Side-chain changes in a minibinder against epoxyqueuosine reductase

Target, epoxyqueuosine reductase (possibly a single domain): MKDPARIKSAVLSSGADICGIAPAVRFIDAPDGFRPKDVYPGCNSVMVFGRKVPSSILEAASCAAYTHASHLVAREVDRITLEACRRLESEGLVSVPVPTDDPYEYWDAEKMRGMGILSLRHAGFLAGLGVIGRNTLLVNRRLGNMMQLGAILVDAELQGDPVIHESYCPRECRICIEECPQKALDGRTVDQRLCRPLSNFRNPKGYTLKKCNLCRKVCPNRFGVAEARAGKKRTR

Starting binder, 82 residues: MDEDYEFEIEDVRERKKYLFKQISNYGKLSEEEKKELKKEVRDAGDTVEELRDKSGEEEKEEIALTREKVFWVNDILNFVEE

The predicted pose of the binder on its target:
Amino acid sequence: MKDPARIKSAVLSSGADICGIAPAVRFIDAPDGFRPKDVYPGCNSVMVFGRKVPSSILEAASCAAYTHASHLVAREVDRITLEACRRLESEGLVSVPVPTDDPYEYWDAEKMRGMGILSLRHAGFLAGLGVIGRNTLLVNRRLGNMMQLGAILVDAELQGDPVIHESYCPRECRICIEECPQKALDGRTVDQRLCRPLSNFRNPKGYTLKKCNLCRKVCPNRFGVAEARAGKKRTR
Amino acid sequence: MDEDYEFEIEDVRERKKYLFKQISNYGKLSEEEKKELKKEVRDAGDTVEELRDKSGEEEKEEIALTREKVFWVNDILNFVEE
């Protein structure tokens, strides 16, 4: 049996900041089309990783600059995914990379057929990397919500990481819900019809821009749970 | 230990299974069935959040798993309704 720590090290050495493992069985009761085996039938484990997003992108006044930085991080995650697949192959594993964002297969609502879509934030939760906050972003204890996720589907049956059951959002916190300019958040999900006019704003020249990052930016856990709160207490 | 939590946990497990079955068949659902599914997802979400507030430490991991999977159905609903 492959050592989970050694296999994670292959992903971390490829440039990931965090890495967790979800056995494929954790996805068995997910809907058809949203399971790892729908992407790669031989999959027995999902490796999920995160790459830190530089905190300085929250300071950009220009949505073009913010959009550009987001695209750069997404490309870096996909590069890390490919490098990790190469290293895992040298360990004797069959592995399939998952795109961090695009390309994607559309969900065909009339046929109710998924086309191999893996939800990275749910996979990250199932891999023990963090918990999903009220703004629907995965929150890691160390990185906060300032990370881009990637995933690799592997044929080996690896020991999974424990799922985190605590909530990182304080019971009374509703900051992201209250600050959302589109009223798109209810603490459980995001209404994309409301959010998309800002998150996928099409300017007159035809570029699609991320005009809003407010729910990420205002989150008290954006930079991590313990360190961000501890640093905040000391500076005040 | 409160046995009422065990019945409530079992109830939300069954509702989760039902929700996943319904979302897998979404394209075959009538408009009335789709409306009912949205209501049932919301109601299951309310139930699992209440359980999280009341449950003992022993049940918290399973409740967390169930909660996230119910919320996952919410996300799929928002995706397919676009």

The site combined a helical patch of the target (Arg121, His122, Phe125) with surrounding loops carrying Asp29, Pro31, Trp107, His165 and Arg188. The binder laid its third helix across this surface, with its first helix near the target's Asp29 and its second near Arg188. All structures and binding outcomes here were computed, not measured. Each variant was compared with the reference, the best design up to that point.

Binding was first evaluated for E82N, which hurt it badly in the prediction. The binder's terminal Glu82 had formed a salt bridge with the target's Arg196, and the variant had no reliable pose. Asparagine is shorter and uncharged, so losing that pairing was a plausible cause.

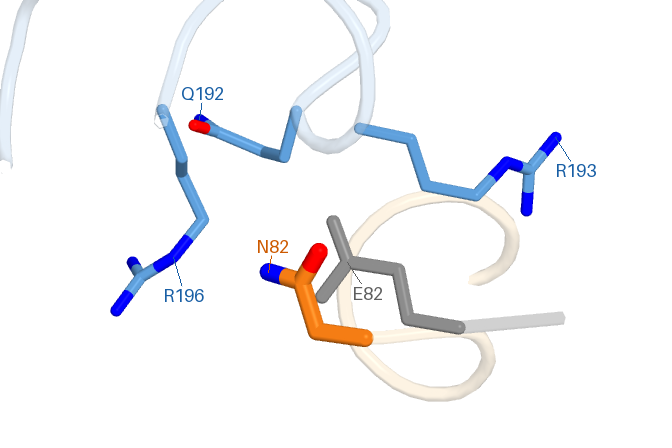
E82N beside target Gln192, Arg193 and Arg196, with the old side chain gray, the new one orange and target residues blue. Throughout, dashed lines are the polar contacts of just the one model drawn; the description keeps to bonds found in a majority of the models.

What E68L did to predicted binding was weaken it sharply. Glu68, in the binder's third helix, had rested against the target's Phe125 and Ile132. Leucine might seem to suit such hydrophobic neighbors, yet no convincing complex emerged, suggesting that the position needed a polar group.

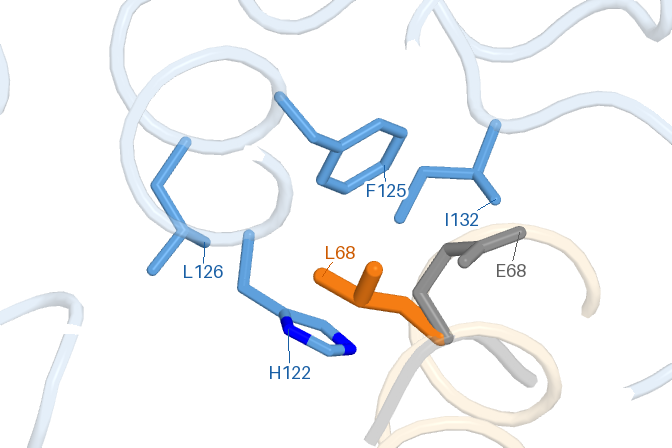
E68L with target His122, Phe125, Leu126 and Ile132.

When S24V was introduced, modelled binding weakened. Ser24, in the binder's first helix, had hydrogen-bonded to the backbone of the target's Asp32, whereas valine, with no hydroxyl, only grazed target Met112. The binder's Ile23 and Phe79 also came away from target Pro31 and Trp107, respectively.

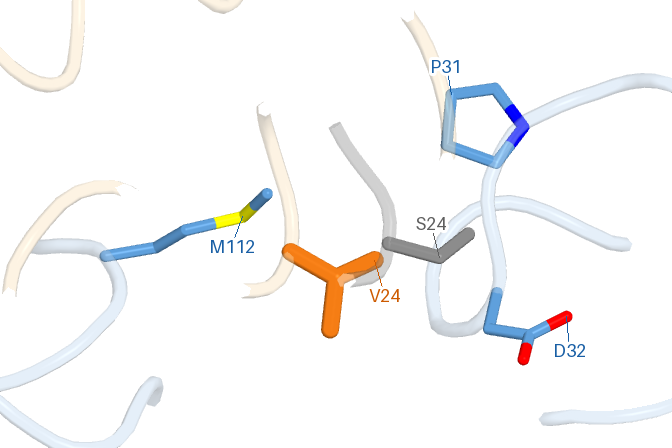
S24V with target Pro31, Asp32 and Met112.

F20A, evaluated next, neither helped nor hurt predicted binding. The binder's Phe20, also in the first helix, had covered the target's Asp29, Ala30 and Pro31; alanine reached only Pro31. Contacts along the third helix were both gained and lost. The aromatic ring was apparently dispensable.

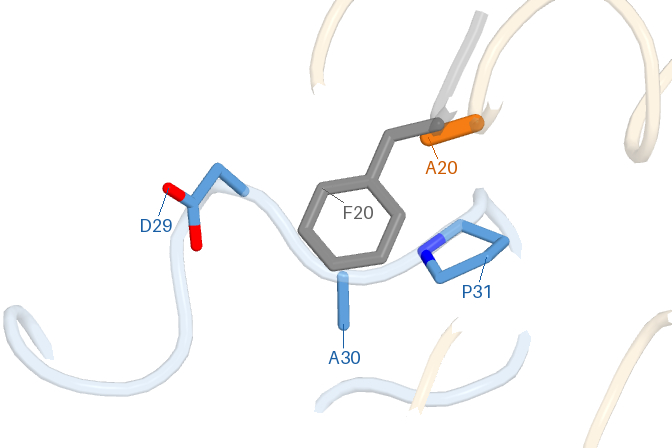
F20A with target Asp29, Ala30 and Pro31.

The computed effect of Y26W was to weaken binding. The binder's first-helix Tyr26 had merely brushed the target's Ala109, while tryptophan lay against target Met112. The added contact did not explain the decline.

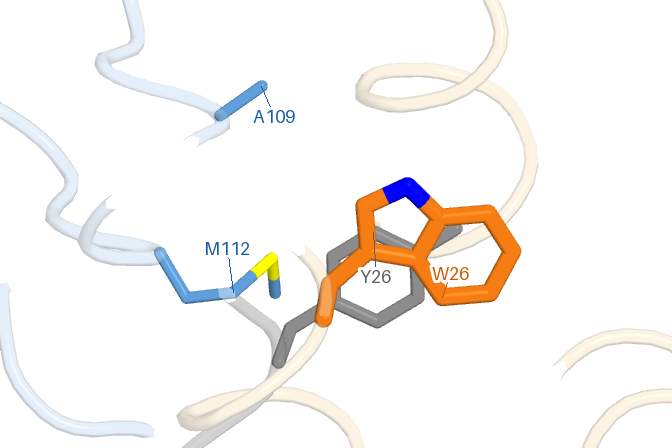
Y26W with target Ala109 and Met112.

With E68D in the binder, predicted binding improved. Aspartate kept the contact with the target's Phe125, gave up Ile132, and both touched and hydrogen-bonded to target His122. Shortening the side chain by one carbon probably placed the carboxylate where the histidine could use it, an interaction unavailable to leucine. This variant became the reference.

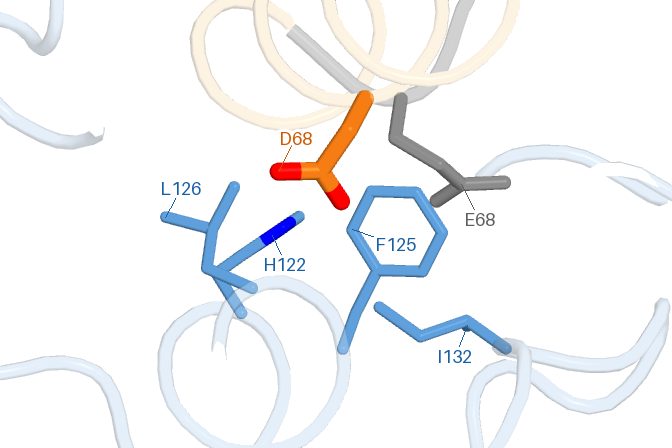
E68D with target His122, Phe125, Leu126 and Ile132.

Binding was then computed for F20N, which helped it. Asparagine retained only the target's Asp29 from the phenylalanine's former neighbors. In the binder's second helix, Glu49 gained a salt bridge to target Arg134 and a backbone hydrogen bond with Arg171, and Gly45 gained one with target Arg188, while the third helix lost contacts with target Val163 and Arg26. Since alanine had been neutral on the earlier reference, a polar amide beside Asp29, or the accompanying adjustment, probably mattered more than smaller size. The change was carried forward.

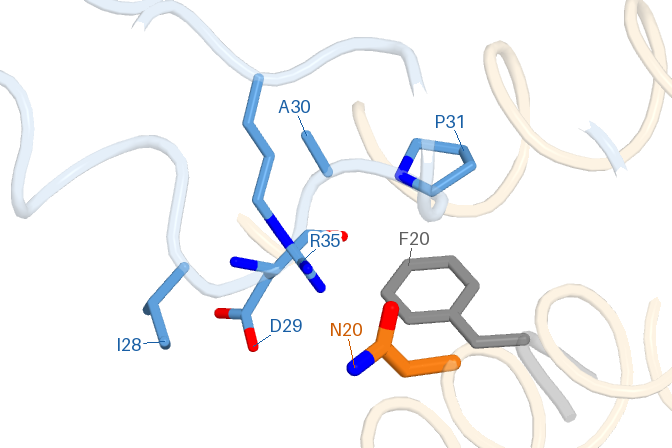
F20N with target Ile28, Asp29, Ala30, Pro31 and Arg35.

What K17R did to modelled binding was leave it essentially as it was. Neither lysine nor arginine at this first-helix position made lasting contact with the target, and the lysine stayed.

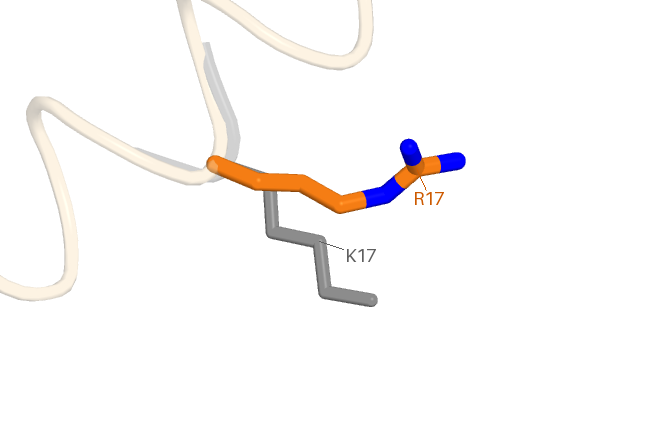
K17R, with no target residue near enough to draw.

When N78E was introduced, predicted binding fell steeply. Asn78, late in the binder's third helix, had hydrogen-bonded to the target's Thr189, and the variant could not be placed with confidence. Glutamate lacks the amide's hydrogen-bond donor and would bring negative charge toward target Asp191, either of which could have contributed.

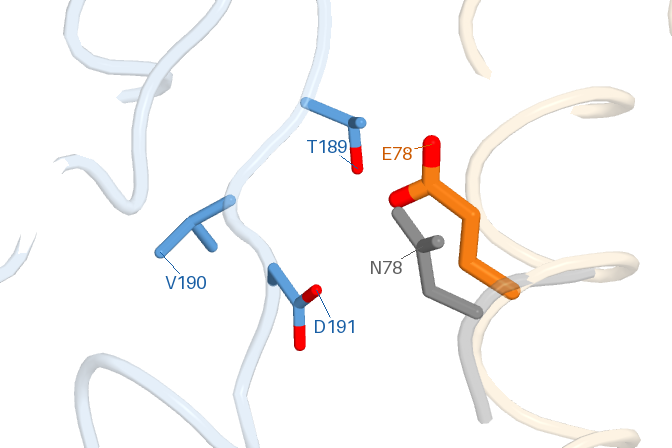
N78E laid onto the earlier design's pose, with target Thr189, Val190 and Asp191.

Evaluation of S24R showed that it hurt computed binding. The binder's Ser24 by now only skimmed the target's Asp32. Arginine formed a salt bridge with target Asp29, but the binder's Lys16 lost its own bridge to that residue, so one pairing seemingly displaced another. Binder Arg42 also lost its backbone hydrogen bond with target Arg188, and binder Asp68 its packing on His122. Together with valine, this suggested that larger side chains fitted poorly here.

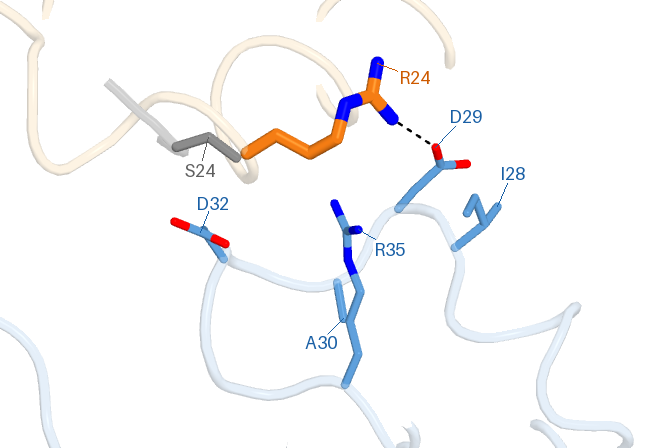
S24R with target Ile28, Asp29, Ala30, Asp32 and Arg35.

The predicted effect of K60E was to weaken binding greatly. Lys60, early in the binder's third helix, had lain against the target's His165; with glutamate there was no dependable pose. The charge reversal may have been unfavorable near that loop, although this contact alone hardly explained so large a loss.

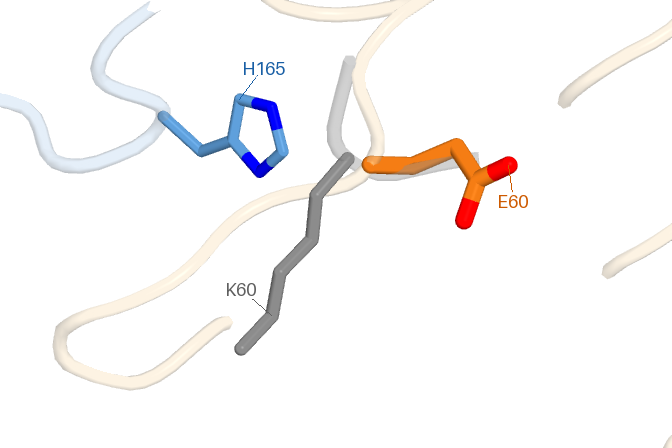
K60E laid onto the earlier design's pose, with target His165.

With F79W in the binder, modelled binding improved. Phe79, near the end of the third helix, had touched the target's Trp107, and the larger indole spanned both Trp107 and Phe34, probably filling this aromatic patch better. The binder's Trp72 gained a hydrogen bond to target His122 while leaving Phe27 and Ala30. Binder Arg52 and Asn74 settled against target Ser167 and Arg188, respectively, and binder Asn20 stopped packing on Asp29. This became the reference.

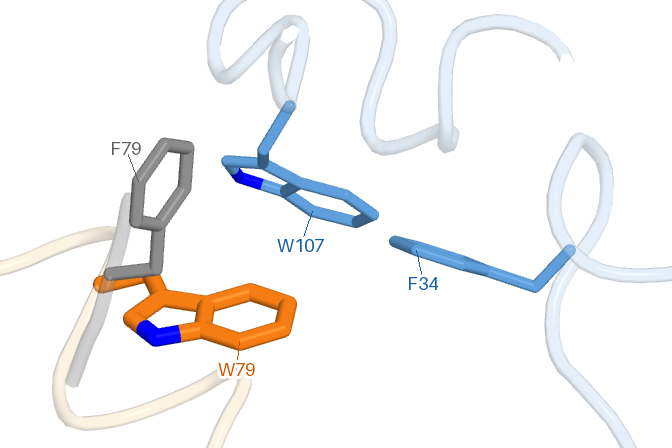
F79W with target Phe34 and Trp107.

Binding was evaluated again for N78E, now alongside Trp79, and the change hurt it in the prediction, though less severely. The binder's Asn78 had hydrogen-bonded to the target's Thr189 and the backbone of Val190. Glutamate exchanged these for a bond to the backbone of target Gln192 and sat close to the like-charged Asp191, while other contacts shuffled. Both attempts were consistent with this loop preferring a neutral amide.

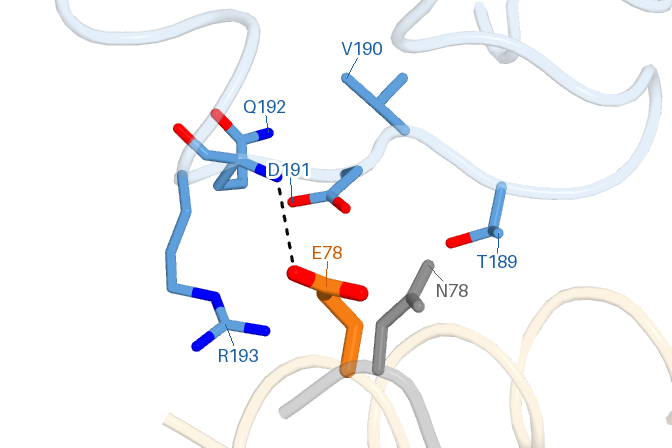
N78E with target Thr189, Val190, Asp191, Gln192 and Arg193.

K54R left predicted binding about where it was. The position lay in the binder loop between the second and third helices, where neither side chain steadily engaged the target. The reference was unchanged.

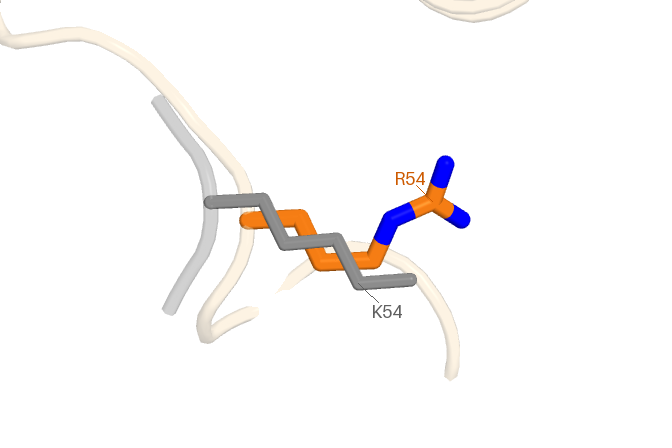
K54R, with no target residue within drawing range.

When E81A was introduced, computed binding weakened drastically. Glu81, closing the binder's third helix, had made a backbone hydrogen bond with the target's Arg193, and the variant gave no trustworthy complex. Alanine could in principle keep such a bond, so the loss may have reflected the missing charge: in the starting design, Glu81 had formed a salt bridge with that arginine.

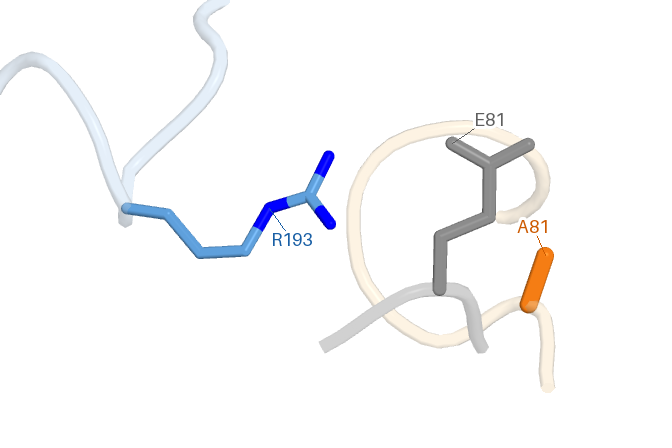
E81A laid onto the earlier design's pose, with target Arg193.

Evaluation of N74Y indicated that it hurt predicted binding. The binder's third-helix Asn74 had rested on the target's Arg188 and Thr189. Tyrosine kept both and added a hydrogen bond to target Asp186, but the pose shifted. Despite some new contacts elsewhere, binder Gly45 and Glu49 lost their links to target Arg188 and Arg134, respectively. The bulky ring may have displaced the second helix.

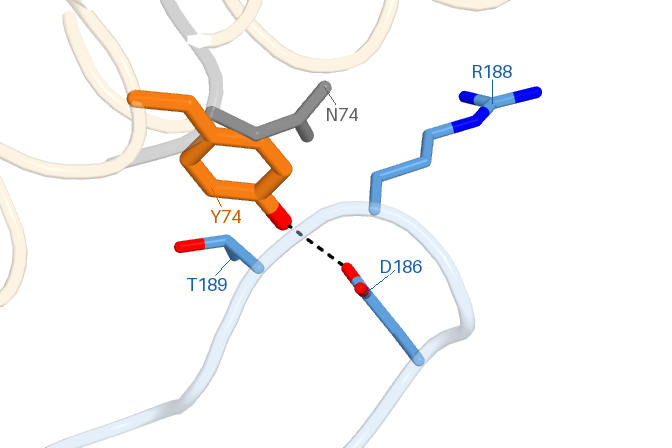
N74Y with target Asp186, Arg188 and Thr189.

The best design carried E68D, F20N and F79W. It was predicted to bind far better than the start, with a confidently modelled interface.

Final binder: MDEDYEFEIEDVRERKKYLNKQISNYGKLSEEEKKELKKEVRDAGDTVEELRDKSGEEEKEEIALTRDKVFWVNDILNWVEE

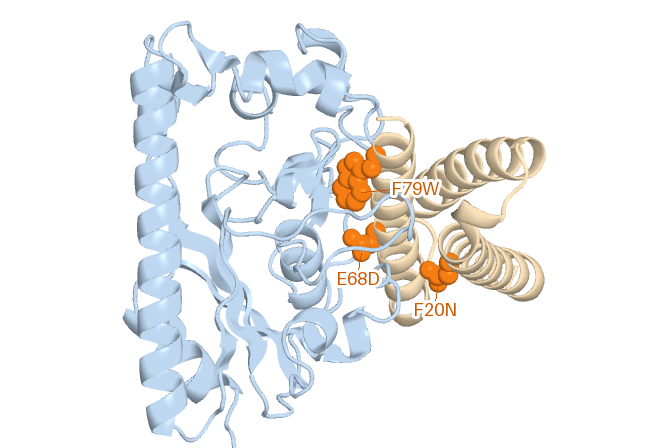
The final complex, with the target pale blue, the binder pale orange and side chains differing from the start as orange spheres.

Overall, the predictions favored a third helix with a short acid at binder position 68 for the target's His122, tryptophan at 79 for Phe34 and Trp107, and a neutral amide at 78 for Thr189 and Val190. They also favored keeping the binder's Lys60 by target His165, and its Glu81 and Glu82 near target Arg193 and Arg196. In the first helix, they preferred asparagine at 20, which hydrogen-bonded to target Asp29 in the final model, and a small serine at 24. The binder's Trp72 and Asp75, against target His122 and Arg121, and its Asp46, Glu49 and Asp53, paired with target arginines, also carried the modelled interface but were never varied.

The predictions disfavored leucine at binder position 68, glutamate at 60 or 78, removal of either terminal acid, and extra bulk at 24, 26 or 74, even where that bulk made a new contact. Swapping lysine for arginine at 17 or 54, away from the target, made little predicted difference.